# Substitutions in a minibinder against a DUF6883 domain-containing protein

The binder covers a surface made of a short helix, rich in aromatic and other nonpolar side chains, together with neighbouring loop and strand residues and a basic stretch near the C-terminus. This surface belongs to a DUF6883 domain-containing protein from the Terrabacteria group. All structures and binding outcomes here are computed, with no experimental support.

Target sequence: MIGRLPNAERAVIEPRKLRDYALNLDHSSGGYKAVFFGQMGFRRDEWQQLEQAIRAQHLIHPAKPGKPSAHGTKYTITAPLQGPSGAPRQVTTVWIVRFESDVPELVTIEPAPRKKG

Starting minibinder, 93 residues: NPPPDSRAGYEARRARIAEIAAAPKETEEEREAAINEIEMLLMQLVAFRPQNRNAMSAEELMRDLEEIEEEVDDLPEVLENIEELARFTRARQ

The two are predicted to dock like this:
């Protein structure tokens, strides 16, 4: 069985990944993410709600390890996320645990395909 | 491919939705793939909002969403998503 993200309770989520990208409707390539999270009730000016949802709901799910790379090991979690409104939606988070560290850092967050049934 | 933040990019995505909606969906796998692709394209259309790049009114977007509803009337999952996107778009006004 695939285990959880190593040291998930110490995971680092840089505020700019949420405030300036995932929740930023004006981002040139990532605005669709802000529409997606906006449908769930997440707001840019309350980006901390998205951080709290990730920590409380998403990091408890299995994390699939990728092949080791030159910088460390990436992990992918695809799981439901419940926002302030609406039904839960499938979300993918990608994390990296660098060789010189044991703490995962958020690489990106994005919509995931809806799950059957 | 046209840049995603351009009018041409918007028109390409709008056209792609119509193409997917019209195509045969003979298996459940094909149906699920169509739903997921249309939903991604819809989010990209809504995100296009032109306040920073190319002019396009919320009314134009809402009219296009209504047209898409007719094209995807056999995909109730997409219809539900369009209703949510329409509410999101109006709330941003």
């Amino acid at each position: 069985m695939i285990g959880r993200l190593p040291n998930a309770e110490r995971a680092v989520i840089e505020p700019r990944k949420l405030r300036d990208y995932a929740l930023n409707l004006d981002h040139s390539s990532g605005g669709y993410k802000a529409v997606f999270f906006g449908q769930m009730g997440f707001r840019r000016d309350e980006w901390q709600q998205l951080e709290q949802a990730i920590r409380a709901q998403h990091l408890i799910h299995p994390a699939k390890p990728g092949k080791p790379s030159a910088h460390g090991t990436k992990y992918t979690i695809t799981a439901p996320l419940q926002g302030p409104s609406g039904a839960p939606r499938q979300v993918t988070t990608v994390w990296i645990v660098r060789f010189e560290s044991d703490v995962p850092e958020l690489v990106t967050i994005e919509p995931a395909p809806r799950k059957k049934g | 491919n046209p840049p995603p933040d351009s009018r041409a990019g918007y028109e390409a995505r709008r056209a792609r939705i119509a193409e997917i909606a019209a195509a045969p969906k003979e298996t459940e796998e094909e149906r699920e793939a169509a739903i997921n692709e249309i939903e991604m394209l819809l989010m990209q259309l809504v995100a296009f909002r032109p306040q920073n790049r190319n002019a396009m009114s919320a009314e134009e977007l809402m009219r296009d969403l209504e047209e898409i509803e007719e094209e995807v009337d056999d995909l109730p999952e997409v219809l539900e998503n369009i209703e949510e996107l329409a509410r999101f778009t109006r709330a941003r006004q």

In the starting model, binder helix 2 lays M40, M43, Q44, V46 and A47 against target G31, Y32, V35 and F36, while its E32, N36 and E39 meet target P113, R114 and K116. Binder helix 4 reaches target L25, V35, G38, Q39 and R89. Each mutant is built on and compared with the incumbent, the best design so far. All substitutions are in the binder.

## 1. R53S

Relative to the incumbent, R53S is predicted to bind worse. Binder R53 lies in a loop and has no persistent contact with the target, yet the serine mutant cannot be placed reliably on the target. The contacts do not explain the loss, and R53 is retained.

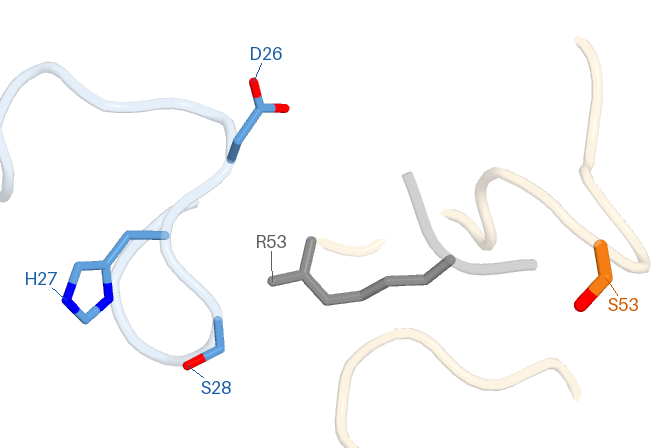
R53S overlaid on the incumbent's pose, with the old side chain in gray, the new one in orange and target D26, H27 and S28 in blue. These views use one predicted model apiece and draw its polar contacts as dashes; the description keeps to bonds found in a majority of the models.

## 2. E39Y

The E39Y variant is predicted to be a weaker binder than the incumbent. On helix 2, E39 forms a salt bridge with target R114, whereas the mutant has no well-defined binding mode. Tyrosine is bulky and neutral, so loss of the charge pair is a likely cause. E39 stays.

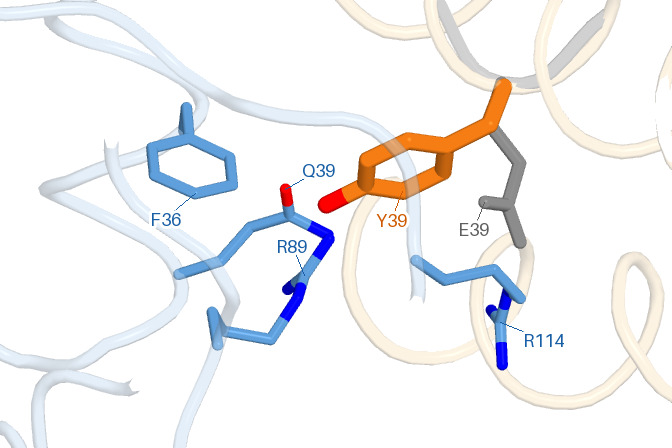
E39Y superimposed on the incumbent's pose, with target F36, Q39, R89 and R114.

## 3. R53N

R53N, applied to this binder, is expected to yield a looser complex and is set aside. As with serine, the docking becomes uncertain. Small neutral residues thus fare worse than arginine at this loop position, which may reflect a role for its charge or length, although no steady contact accounts for it.

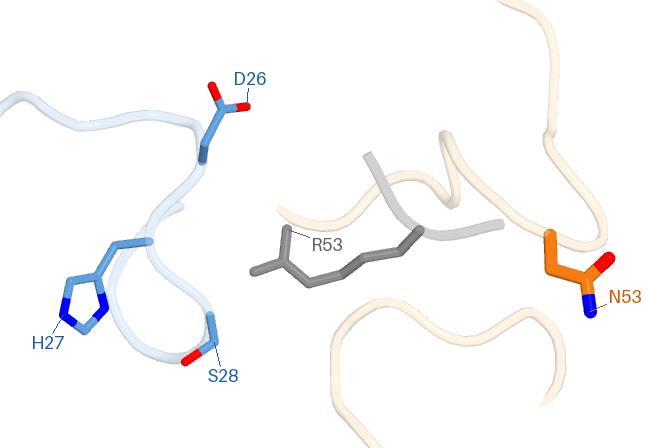
R53N laid onto the incumbent's pose near target D26, H27 and S28.

## 4. Q51H

Introduced into the binder, Q51H leaves the predicted affinity about the same. Q51, on helix 2, only grazes target D26, while histidine forms a hydrogen bond to that residue's backbone. The bond brings no clear benefit, perhaps because it replaces one made with water. The starting design remains the incumbent.

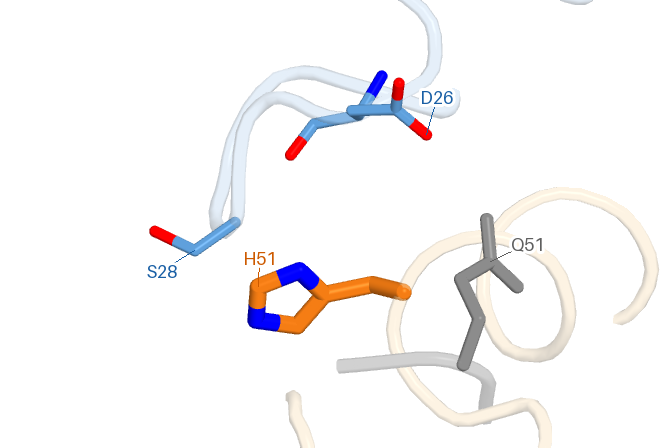
Q51H beside target D26 and S28, with the earlier binder laid onto the new pose.

## 5. I35M/F88I

For I35M/F88I, the computed call is worse binding. In the incumbent, I35 on helix 2 scarcely reaches target R114, while F88 on helix 4 rests against target L25, V35 and G38. The mutant gives no dependable complex. Removal of the broad aromatic ring is a plausible cause, but the effects of the two substitutions cannot be separated. Neither is kept.

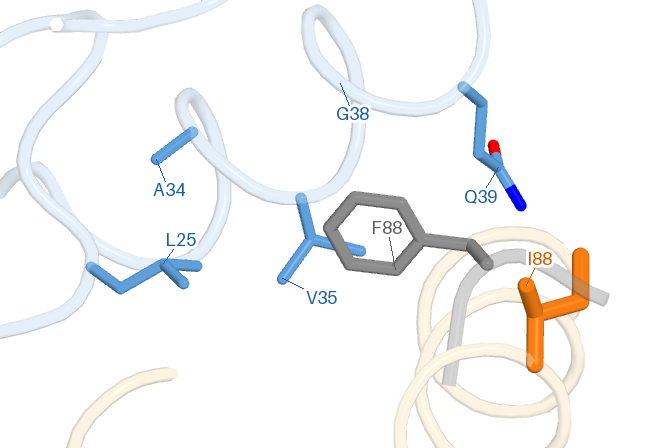
F88I with target L25, A34, V35, G38 and Q39.

## 6. V46E

The V46E form is predicted to grip the target less tightly and is dropped. V46, on helix 2, makes a nonpolar contact with target V35, and with glutamate the binder's placement is unresolved. A carboxylate here would probably have to shed water without gaining a polar partner.

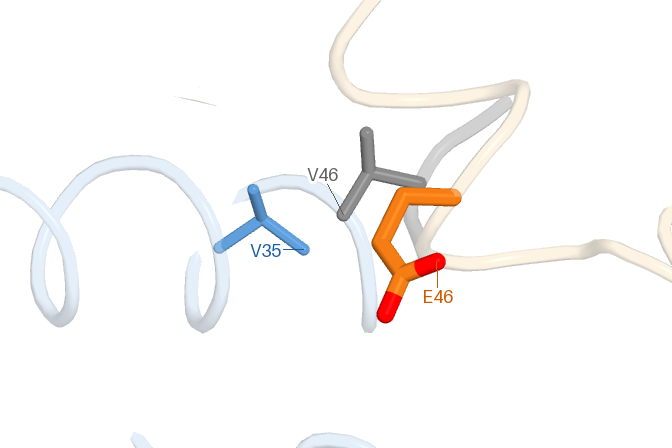
V46E with target V35.

## 7. I35R

Relative to the incumbent, I35R is expected to bind about the same. The marginal contact with target R114 goes, and arginine finds no lasting partner. Elsewhere, binder E39 gains packing against target R114, while binder E84 loses its salt bridge to target R89 and binder F88 loses contact with target L25. Position 35 appears peripheral, and I35 is left in place.

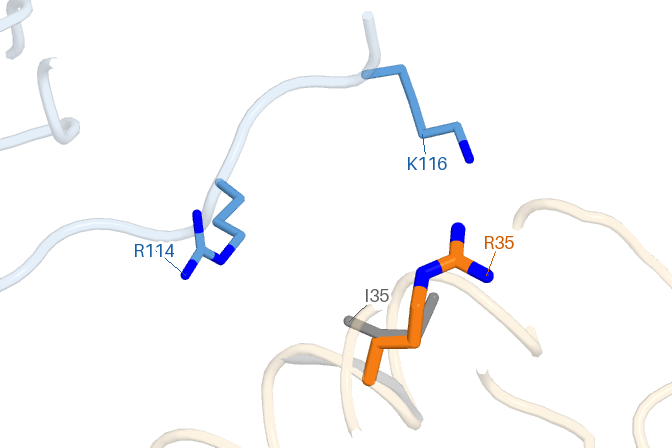
I35R with target R114 and K116.

## 8. M43E

The M43E variant is modelled as a weaker binder than the incumbent. M43 projects from helix 2 onto target V35 and F36, but the glutamate mutant adopts no convincing bound arrangement. As at position 46, the likely problem is a charge facing hydrophobic side chains. The substitution is not carried forward.

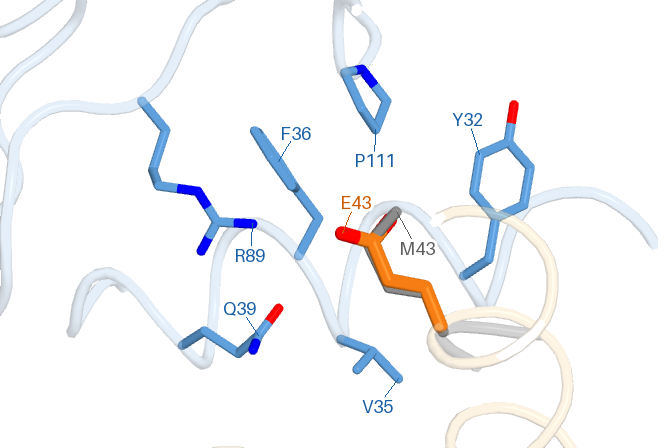
M43E overlaid on the incumbent's pose among target Y32, V35, F36, Q39, R89 and P111.

## 9. Q44D

Applying Q44D yields what is predicted to be a looser binder, so the incumbent stands. Q44, on helix 2, lies against target Y32, and with aspartate no reliable pose emerges. The shorter, negatively charged side chain is presumably a poor partner for the tyrosine ring.

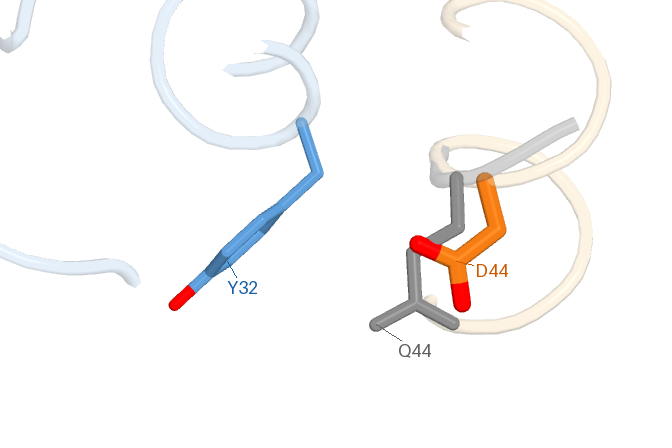
Q44D with target Y32.

## 10. Q44W

Introduced into the binder, Q44W gives a greatly improved predicted affinity. Tryptophan keeps the contact that glutamine makes with target Y32 and also reaches target S29. Its large indole ring probably covers the tyrosine more fully, consistent with the poor result for the small, charged aspartate. The Q44W mutant becomes the incumbent.

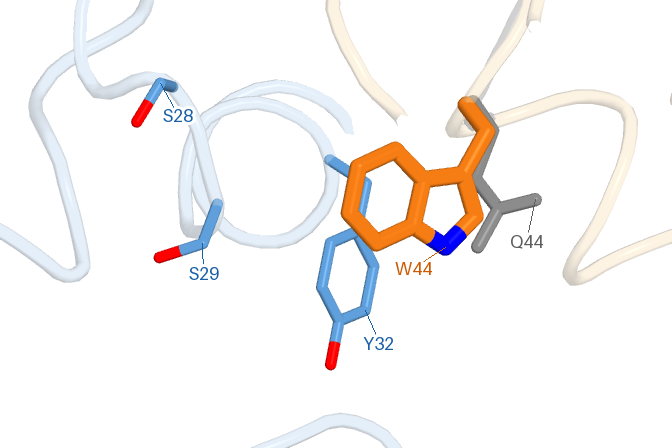
Q44W with target S28, S29 and Y32.

## 11. N36Q

For N36Q, the prediction is far worse binding. N36, on helix 2, sits against target P113 and hydrogen-bonds to the backbone of target R114. Glutamine preserves the proline contact but loses the bond. Because both residues end in an amide, the extra methylene probably carries that group out of position. N36 is retained.

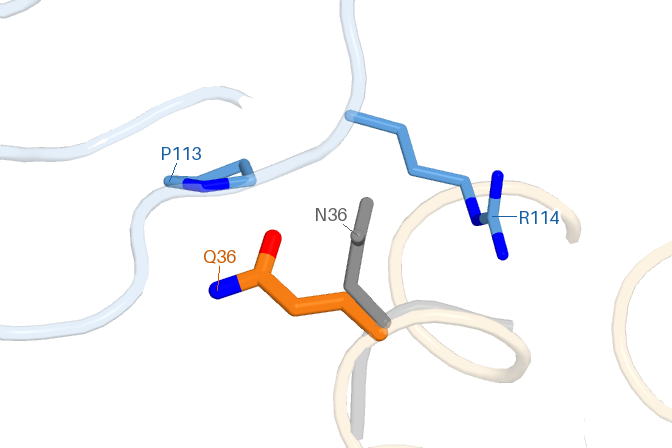
N36Q with target P113 and R114.

## 12. Q51G

The Q51G form is expected to hold the target less tightly and is discarded. In the incumbent, which now carries W44, Q51 contacts target D26 and hydrogen-bonds to the backbone of target L25 and H27. Glycine maintains none of these interactions. Their loss could explain the result, and glycine may also destabilize this end of helix 2.

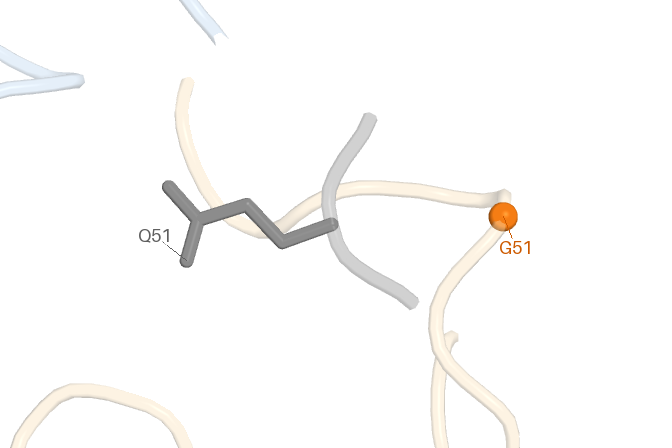
Q51G with the earlier binder laid onto the new pose and no target residue near enough to be drawn.

## 13. M43L

Relative to the incumbent, M43L is predicted to bind far better. At this stage M43 touches target V35, F36 and P111, and leucine keeps these contacts while adding target Y32. On binder helix 4, E77 now meets target R114 and N81 gains a hydrogen bond to target R89. Branched and less flexible than methionine, leucine may fit this hydrophobic patch more snugly. M43L/Q44W is the new incumbent.

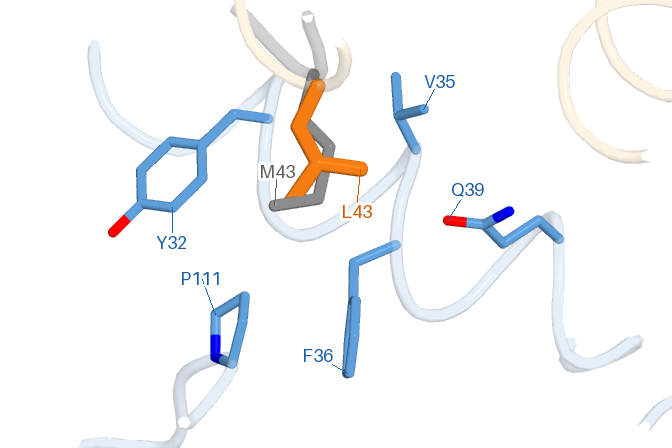
M43L among target Y32, V35, F36, Q39 and P111.

## 14. W44H

The W44H variant is computed to be a weaker binder than the incumbent. Tryptophan and histidine both lie against target Y32, so a change of partner does not explain the difference. The smaller, more polar imidazole probably offers the tyrosine less nonpolar surface. W44 stays.

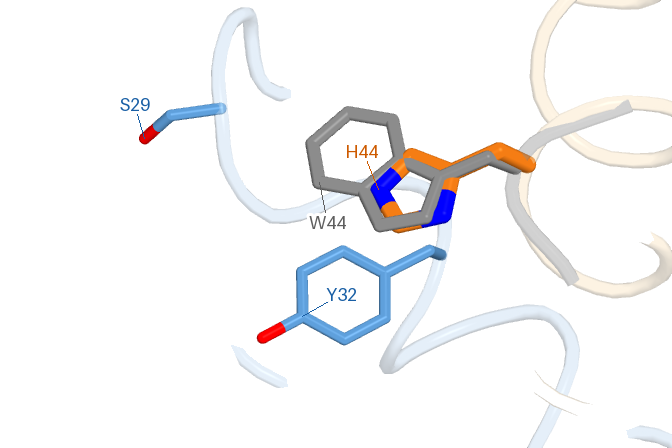
W44H with target S29 and Y32.

## 15. Q51R/R92N

Q51R/R92N, applied to this binder, yields tighter predicted binding. R51 gives up glutamine's hydrogen bonds to the backbone of target L25 and H27, keeps the contact with target D26 and adds target S28. On helix 4, R92 rests on target L25, which N92 only brushes. A positive charge near the acidic D26 may help, although no salt bridge is seen and neither substitution can be credited alone. Both join the incumbent.

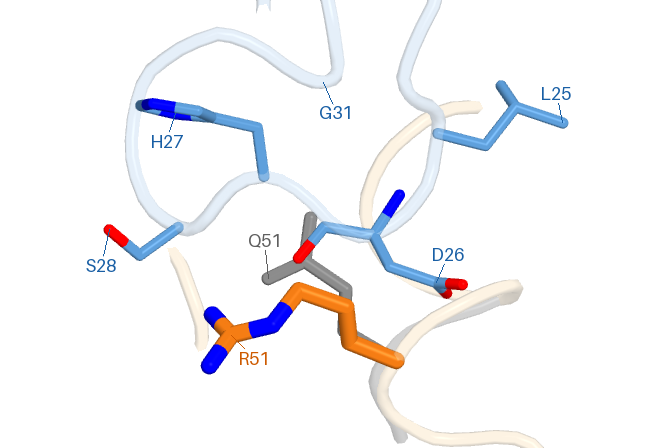
Q51R with target L25, D26, H27, S28 and G31.

## 16. A47T

Introducing A47T severely compromises the predicted affinity. Alanine on helix 2 sits against target G31 and Y32, and threonine touches the same residues, so the contacts alone do not show why. Glycine lets another helix approach closely, and a larger, β-branched side chain may crowd that approach. A47 is kept.

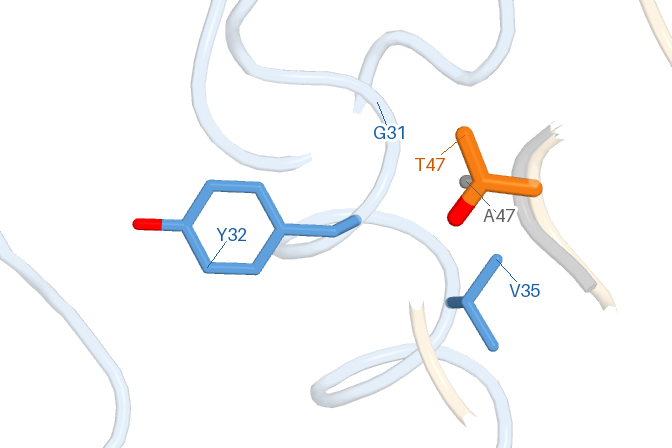
A47T with target G31, Y32 and V35.

## 17. W44F/E84S

For W44F/E84S, the computed call is no appreciable difference in binding. Phenylalanine preserves the contact with target Y32. On helix 4, serine keeps the hydrogen bond to target Q39 but loses the salt bridge with target R89. Binder F48 gains contacts with target S28, S29 and G31, while binder P50 leaves target L25 and binder R51 leaves target D26 and S28. The substitutions may each be neutral or may offset one another, and neither is adopted.

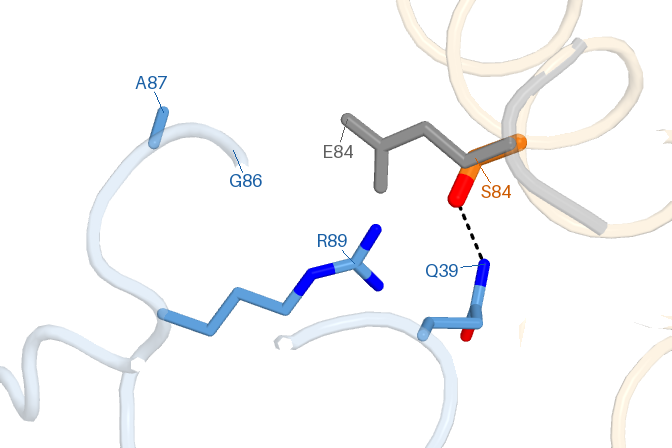
E84S with target Q39, G86, A87 and R89.

## The best design

The best design carries M43L/Q44W/Q51R/R92N. It is predicted to bind far better than the starting design, and its interface is modelled with confidence.

Final sequence: NPPPDSRAGYEARRARIAEIAAAPKETEEEREAAINEIEMLLLWLVAFRPRNRNAMSAEELMRDLEEIEEEVDDLPEVLENIEELARFTRANQ

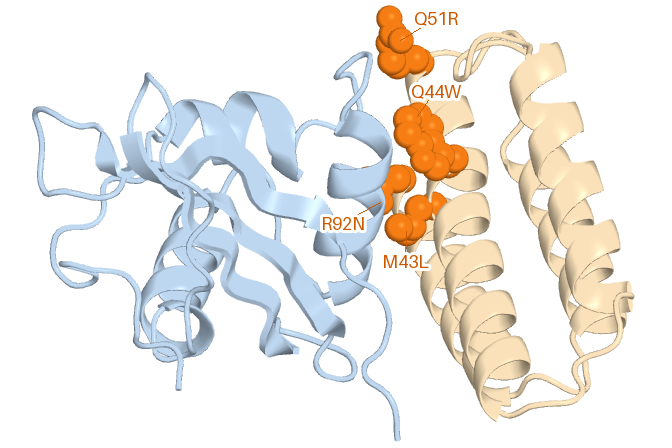
The whole final complex, with the target in pale blue, the binder in pale orange and the side chains that differ from the start as orange spheres.

## What the target wants from a binder

The predictions favor a closely fitted nonpolar face on binder helix 2, set against target G31, Y32, V35 and F36. The largest gains come from leucine at binder position 43 and tryptophan at 44. Phenylalanine may also serve at 44, though it is examined only alongside E84S. M40, V46 and the small A47 complete this face.

Around that core, the models favor asparagine at binder position 36 for the backbone of target R114, and glutamate at 39 for its charge. Position 51 suits a sizeable polar side chain that reaches the target loop around D26, with arginine doing best in combination with R92N. Arginine is also preferred at 53, for reasons the contacts leave open. On binder helix 4, F88 covers target L25, V35 and G38, while N81 and E84 bond with target Q39 and R89, although mutants lacking the E84 salt bridge can fare about as well.

The predictions disfavor acidic residues at binder positions 43, 44 and 46, histidine in place of W44, tyrosine at 39, glycine at 51, serine or asparagine at 53, and the I35M/F88I pair. The largest predicted losses follow the modest enlargements N36Q and A47T, so side chains at those positions are best kept short.